The target is a type III secretion system protein from Enterobacterales, possibly a single domain of it.

Target sequence: MDMDLVVVRNLQLFFRFAELPYTEVKPCMEWRIGQRAVFVEVHQQRILLTTGRLNPQANLEELRTLQQRWRLERFYGIPQRIYLLSTGIMVSCSPHTASGAEFWYQIYKQQYALLKTLEGEWS

Starting minibinder sequence: NIRRLLREVIDALRRADSFWGENKSFIGYNIMLRLLLKAAEEDEEVREAFEEFVDILKKAKNPREYDEIFEERKEEFIEKLEEIMRRK

All structures and outcomes here are computed, and every statement about binding rests on a predicted score for the interface, not on measurement.

## Mutant 1: positions 29, 60 and 63

Y29→V + A60→V + P63→I is inferior by the score to the starting design, the first reference. In helix 2, valine cannot keep Y29's hydrogen bond to the backbone of target I82. In helix 4, I63 trades target F39 and T50 for L48, R81 and Y83, while loop position 60 stays marginal. The cost cannot be assigned to one mutation.

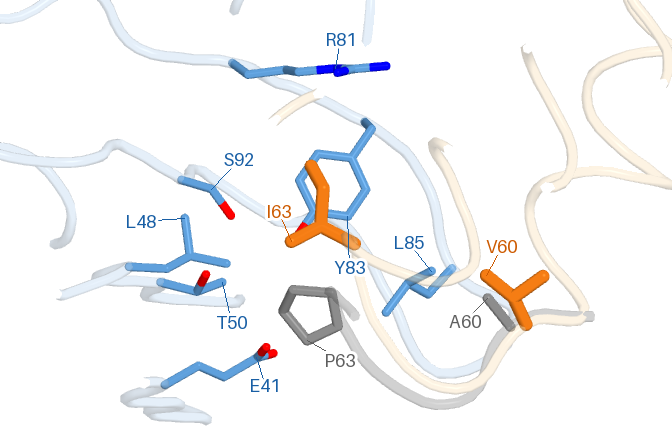
P63→I and A60→V near target L48, T50, R81, Y83 and L85, with old side chains gray, new ones orange and target residues blue. Only one of the repeated predictions is pictured each time, with dashes for its possible hydrogen bonds; the text follows the consensus of the predictions, so the two can differ.

## Mutant 2: position 51

E51→K leaves the modelled interaction essentially unchanged. Both side chains rest against target L60 from helix 3, which suggests that their nonpolar stems matter more than their charge.

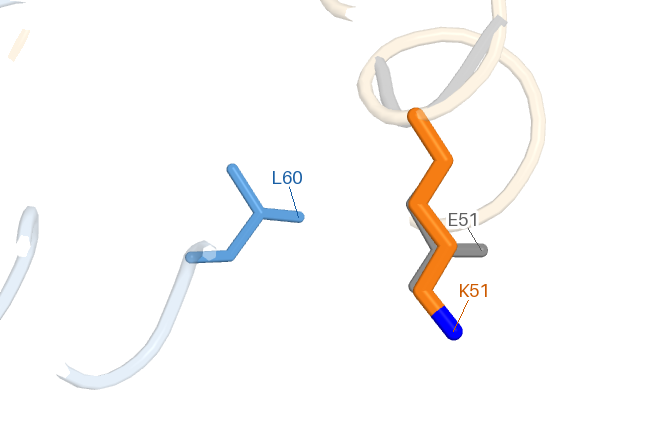
E51→K beside target L60.

## Mutant 3: positions 16, 29 and 63

With A16→S + Y29→V + P63→E, the modelled interaction gets weaker. Loop position 16 loses a faint contact with target R81, and V29 again forfeits the bond to target I82. E63 leaves target F39 and T50, and its new salt bridge to R81 and hydrogen bond to Y83 do not rescue the combination. As in mutant 1, losing Y29, P63 or both is a plausible cause.

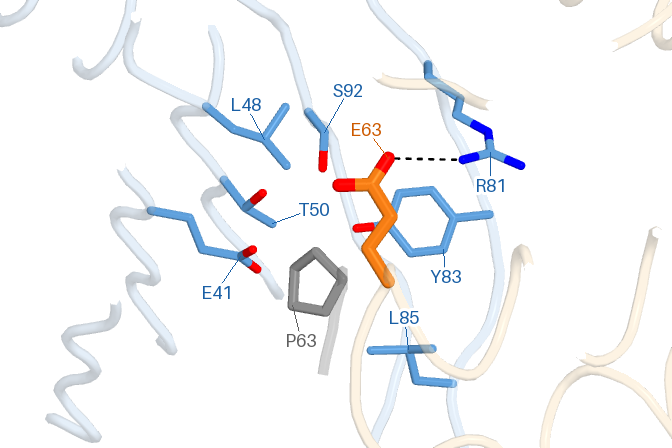
P63→E near target T50, R81 and Y83.

## Mutant 4: positions 19, 50 and 62

F19→L + F50→L + N62→T scores about level with the reference. In the loops, L19 still meets target L48, R81 and Y83, and T62 still meets F39; in helix 3, L50 stays against target L60. These conservative replacements seem to preserve the packing, and losing the hydrogen bond from binder S25 to target R81 has no evident cost.

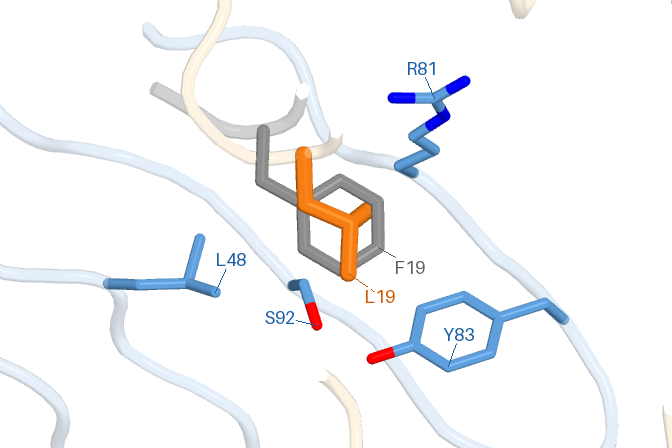
F19→L among target L48, R81 and Y83.

## Mutant 5: positions 26, 33 and 50

The combination F26→Y + L33→D + F50→A is inferior by the score. In helix 2, Y26 exchanges target Q80 for S94, and D33 replaces packing against target L63 and Q67 with a hydrogen bond to Q67 and a salt bridge to R81. A50 no longer reaches target L60, and binder S25, Y29 and N30 lose hydrogen bonds. Uncovering the target's leucines may explain the decline.

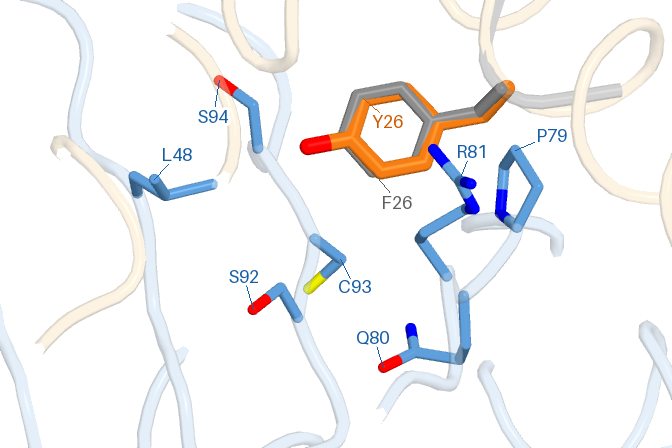
F26→Y near target P79, R81, C93 and S94.

## Mutant 6: position 19

Alone, F19→L makes no appreciable difference to the score. Leucine retains target L48 and R81 but lets go of Y83, and binder S25 again loses its bond to R81. An aromatic ring appears dispensable here when another hydrophobic group replaces it.

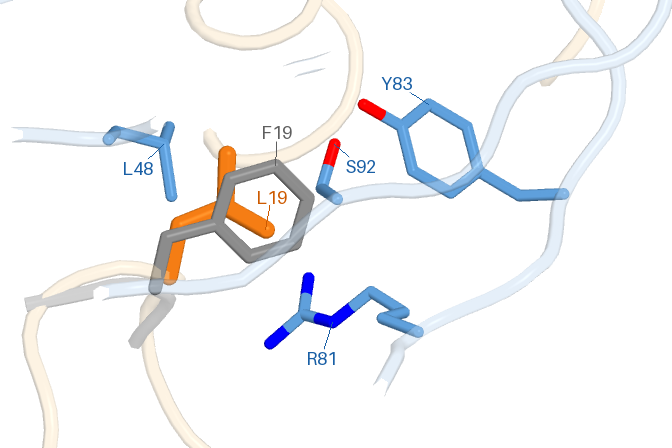
F19→L with target L48, R81 and Y83.

## Mutant 7: position 27

The modelled interaction holds steady with I27→V. This helix 2 residue touches target P79 before and after, so the extra carbon of isoleucine apparently adds little.

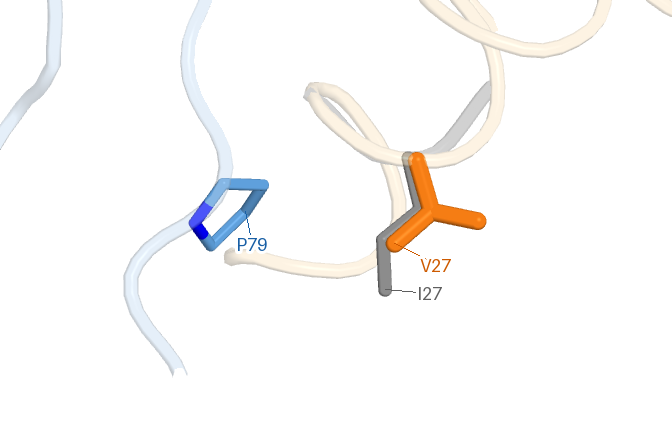
I27→V next to target P79.

## Mutant 8: position 26

F26→Y by itself is superior by the score and becomes the reference. The ring keeps target P79, Q80, R81 and C93, while the added hydroxyl allows a hydrogen bond to the backbone of S94. Binder W20 also gains a backbone hydrogen bond to target R46. Adding a polar anchor without sacrificing packing probably explains the gain, and it points to the accompanying mutations as the liability in mutant 5.

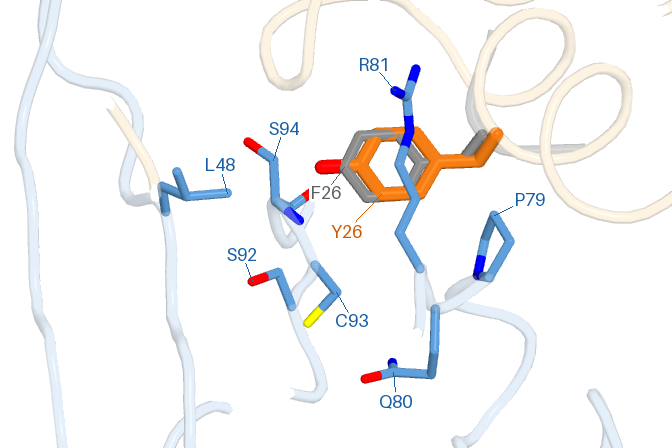
F26→Y among target P79, Q80, R81, C93 and S94.

## Mutant 9: positions 20, 33 and 57

The modelled interaction becomes much weaker with W20→A + L33→R + L57→Y. The loop tryptophan spans target E41, V42, H43, R46, I47 and L48, whereas alanine reaches only H43 and loses the backbone bond to R46. R33 keeps target Q67 but abandons L63, and position 57 in helix 3 remains peripheral. Removing the broad indole ring is the likeliest cause, though it is not tested alone.

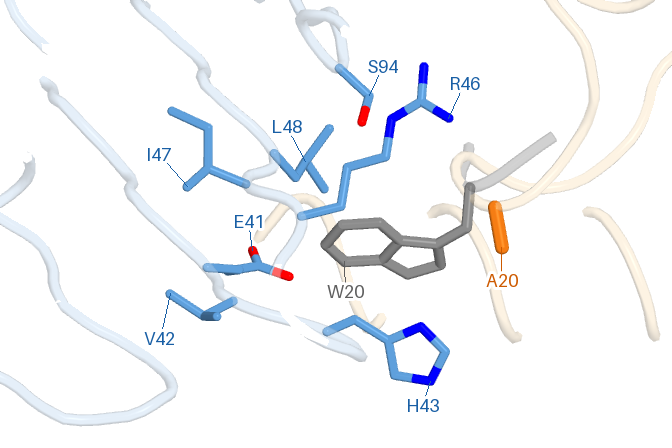
W20→A facing target E41, V42, H43, R46, I47 and L48.

## Mutant 10: positions 37, 64 and 66

L37→F + R64→K + Y66→W strengthens the modelled interaction and is carried forward as the reference. In helix 2, F37 gives up target Q67, keeps R64 and adds L60 and L63. In helix 4, W66 adds target R81 to Y83 and L85, while K64 trades contact with target C28 and a salt bridge to target E41 for a backbone hydrogen bond to that glutamate. Binder K58 and A60 gain hydrogen bonds to target A58 and S86, respectively, although binder S18 and N30 lose bonds to R81 and W70. Wider aromatic coverage may be responsible, but the contributions are not separated.

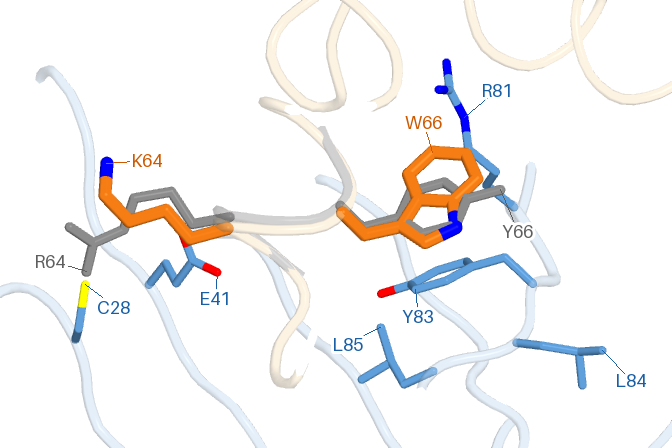
Y66→W and R64→K near target C28, E41, R81, Y83 and L85.

## Mutant 11: positions 17, 58 and 59

By the score, D17→E + K58→E + K59→N is neither superior nor inferior. Loop residue 17 keeps its backbone bond to target R81. At the end of helix 3, E58 loses the bond to target A58 but retains L84, L85 and the backbone pairing with S86, while N59 drops a glancing contact with S86. The main-chain bonds need no particular charge, which may explain the tolerance.

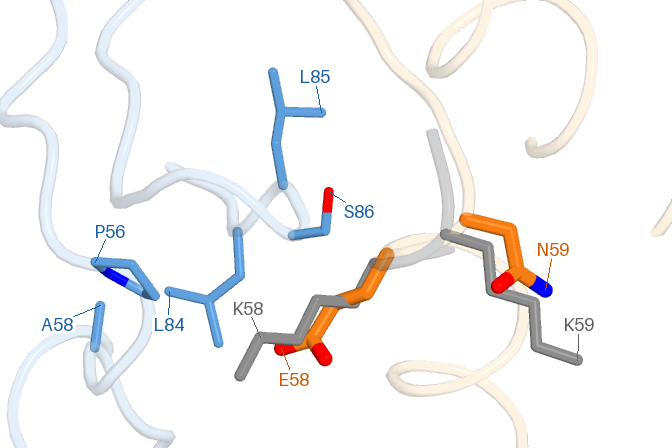
K58→E and K59→N near target A58, L84, L85 and S86.

## Mutant 12: positions 34, 58 and 60

R34→N + K58→I + A60→S also leaves the score about where it was. In helix 2, N34 still hydrogen-bonds to target Q67 and removes a positive charge near target R71. I58 loses target A58 but keeps L84, L85 and S86, while S60 loses its backbone bonds to S86. These changes may offset one another, or each may be minor.

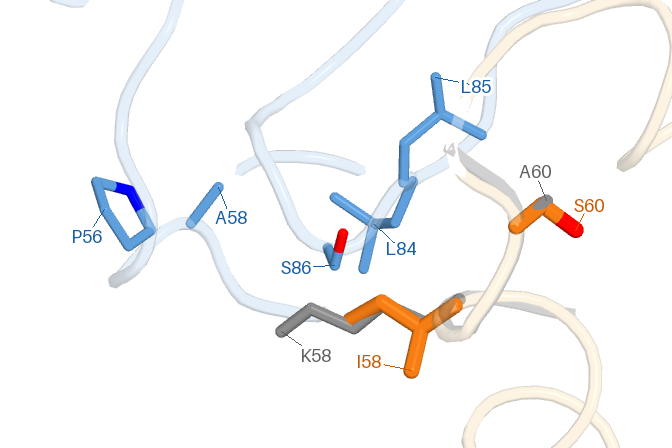
K58→I and A60→S near target A58, L84, L85 and S86.

## Mutant 13: position 37

With F37→H, the modelled interaction is about as strong as before. The smaller, more polar ring keeps target L60 and R64 but not L63, and binder K58 and A60 lose bonds to target A58 and S86. These contacts therefore seem unlikely to account for mutant 10's gain by themselves.

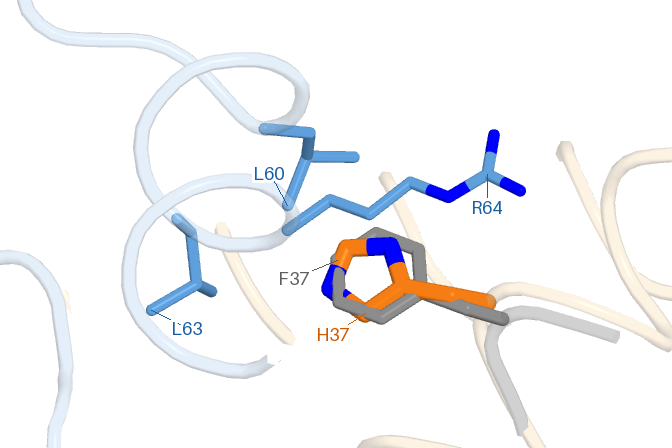
F37→H beside target L60, L63 and R64.

## Mutant 14: position 19

F19→E weakens the modelled interaction. Phenylalanine lies against target L48, R81, Y83 and S92, whereas glutamate finds no stable partner, even in R81. Binder W20 and Y26 lose their bonds to target R46 and S94, and a new salt bridge from binder D67 to R81 does not compensate. Since leucine is tolerated, the site appears to require hydrophobic bulk.

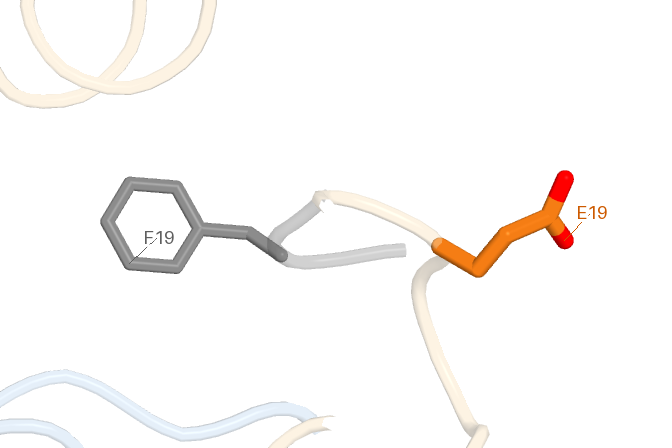
F19→E, with the old binder laid onto the new pose and no target residue close enough to draw.

## Mutant 15: position 23

The score is largely indifferent to N23→D. Asparagine and aspartate have similar shapes and both touch target P79 from helix 2, where the added charge seems harmless.

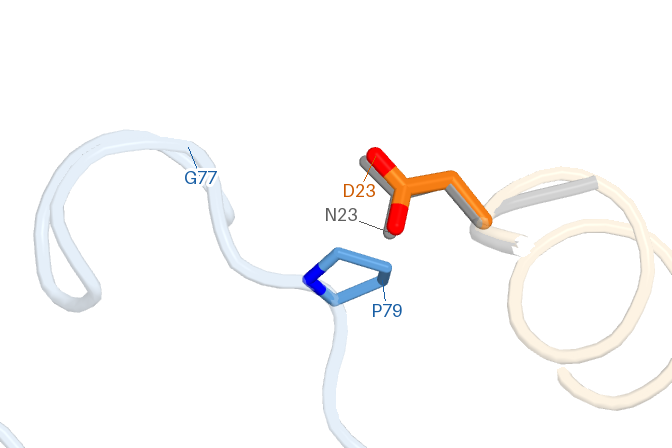
N23→D near target G77 and P79.

## Mutant 16: positions 19, 41 and 58

F19→E + E41→W + K58→W is inferior by the score. E19 again disengages, and in helix 2, W41 loses the glutamate's packing and salt bridge with target R64. W58 touches target L85 and S86 but gives up L84 and the hydrogen bonds to A58 and S86. Because F19→E is detrimental alone, the effect of the tryptophans remains unresolved.

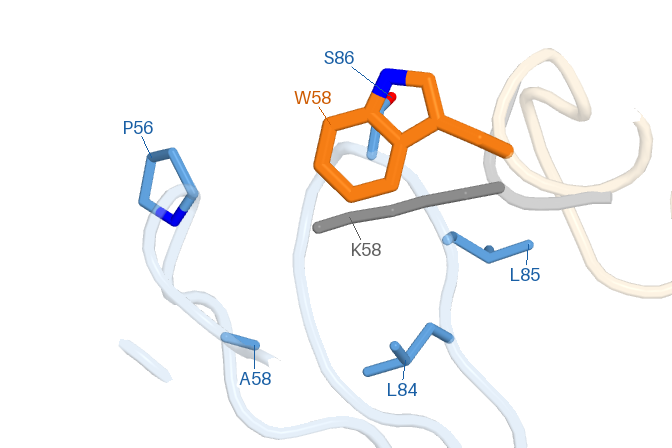
K58→W near target A58, L84, L85 and S86.

## What the target wants

The best design is mutant 10, which carries F26→Y + L37→F + R64→K + Y66→W and is far superior to the start by the score.

Final sequence: NIRRLLREVIDALRRADSFWGENKSYIGYNIMLRLLFKAAEEDEEVREAFEEFVDILKKAKNPKEWDEIFEERKEEFIEKLEEIMRRK

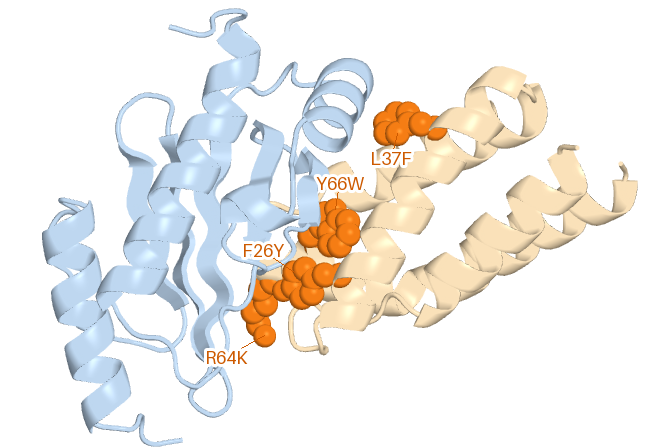
The final complex, with the target pale blue, the binder pale orange and side chains that differ from the start as orange spheres.

The predictions favor hydrophobic coverage of the target's strands, anchored by hydrogen bonds to its backbone. The clearest preferences are phenylalanine or leucine at binder position 19, against target L48 and R81, and tyrosine at 26, reaching target S94. Evidence from combined mutations supports keeping binder W20, Y29, L33 and P63, a sizeable hydrophobic residue at 50, and F37, K64 and W66 as a set, with histidine an acceptable alternative at 37. Binder positions 23, 27 and 51 accept the substitutions tried, and 58 appears to accept glutamate or isoleucine, which preserve its backbone pairing with target S86.

The predictions disfavor glutamate at binder position 19 and, less certainly, truncating W20 or F50 or placing a charge at 33. Trading nonpolar packing for a salt bridge to target R81 is also best avoided, since every mutant that gains such a bridge is inferior by the score.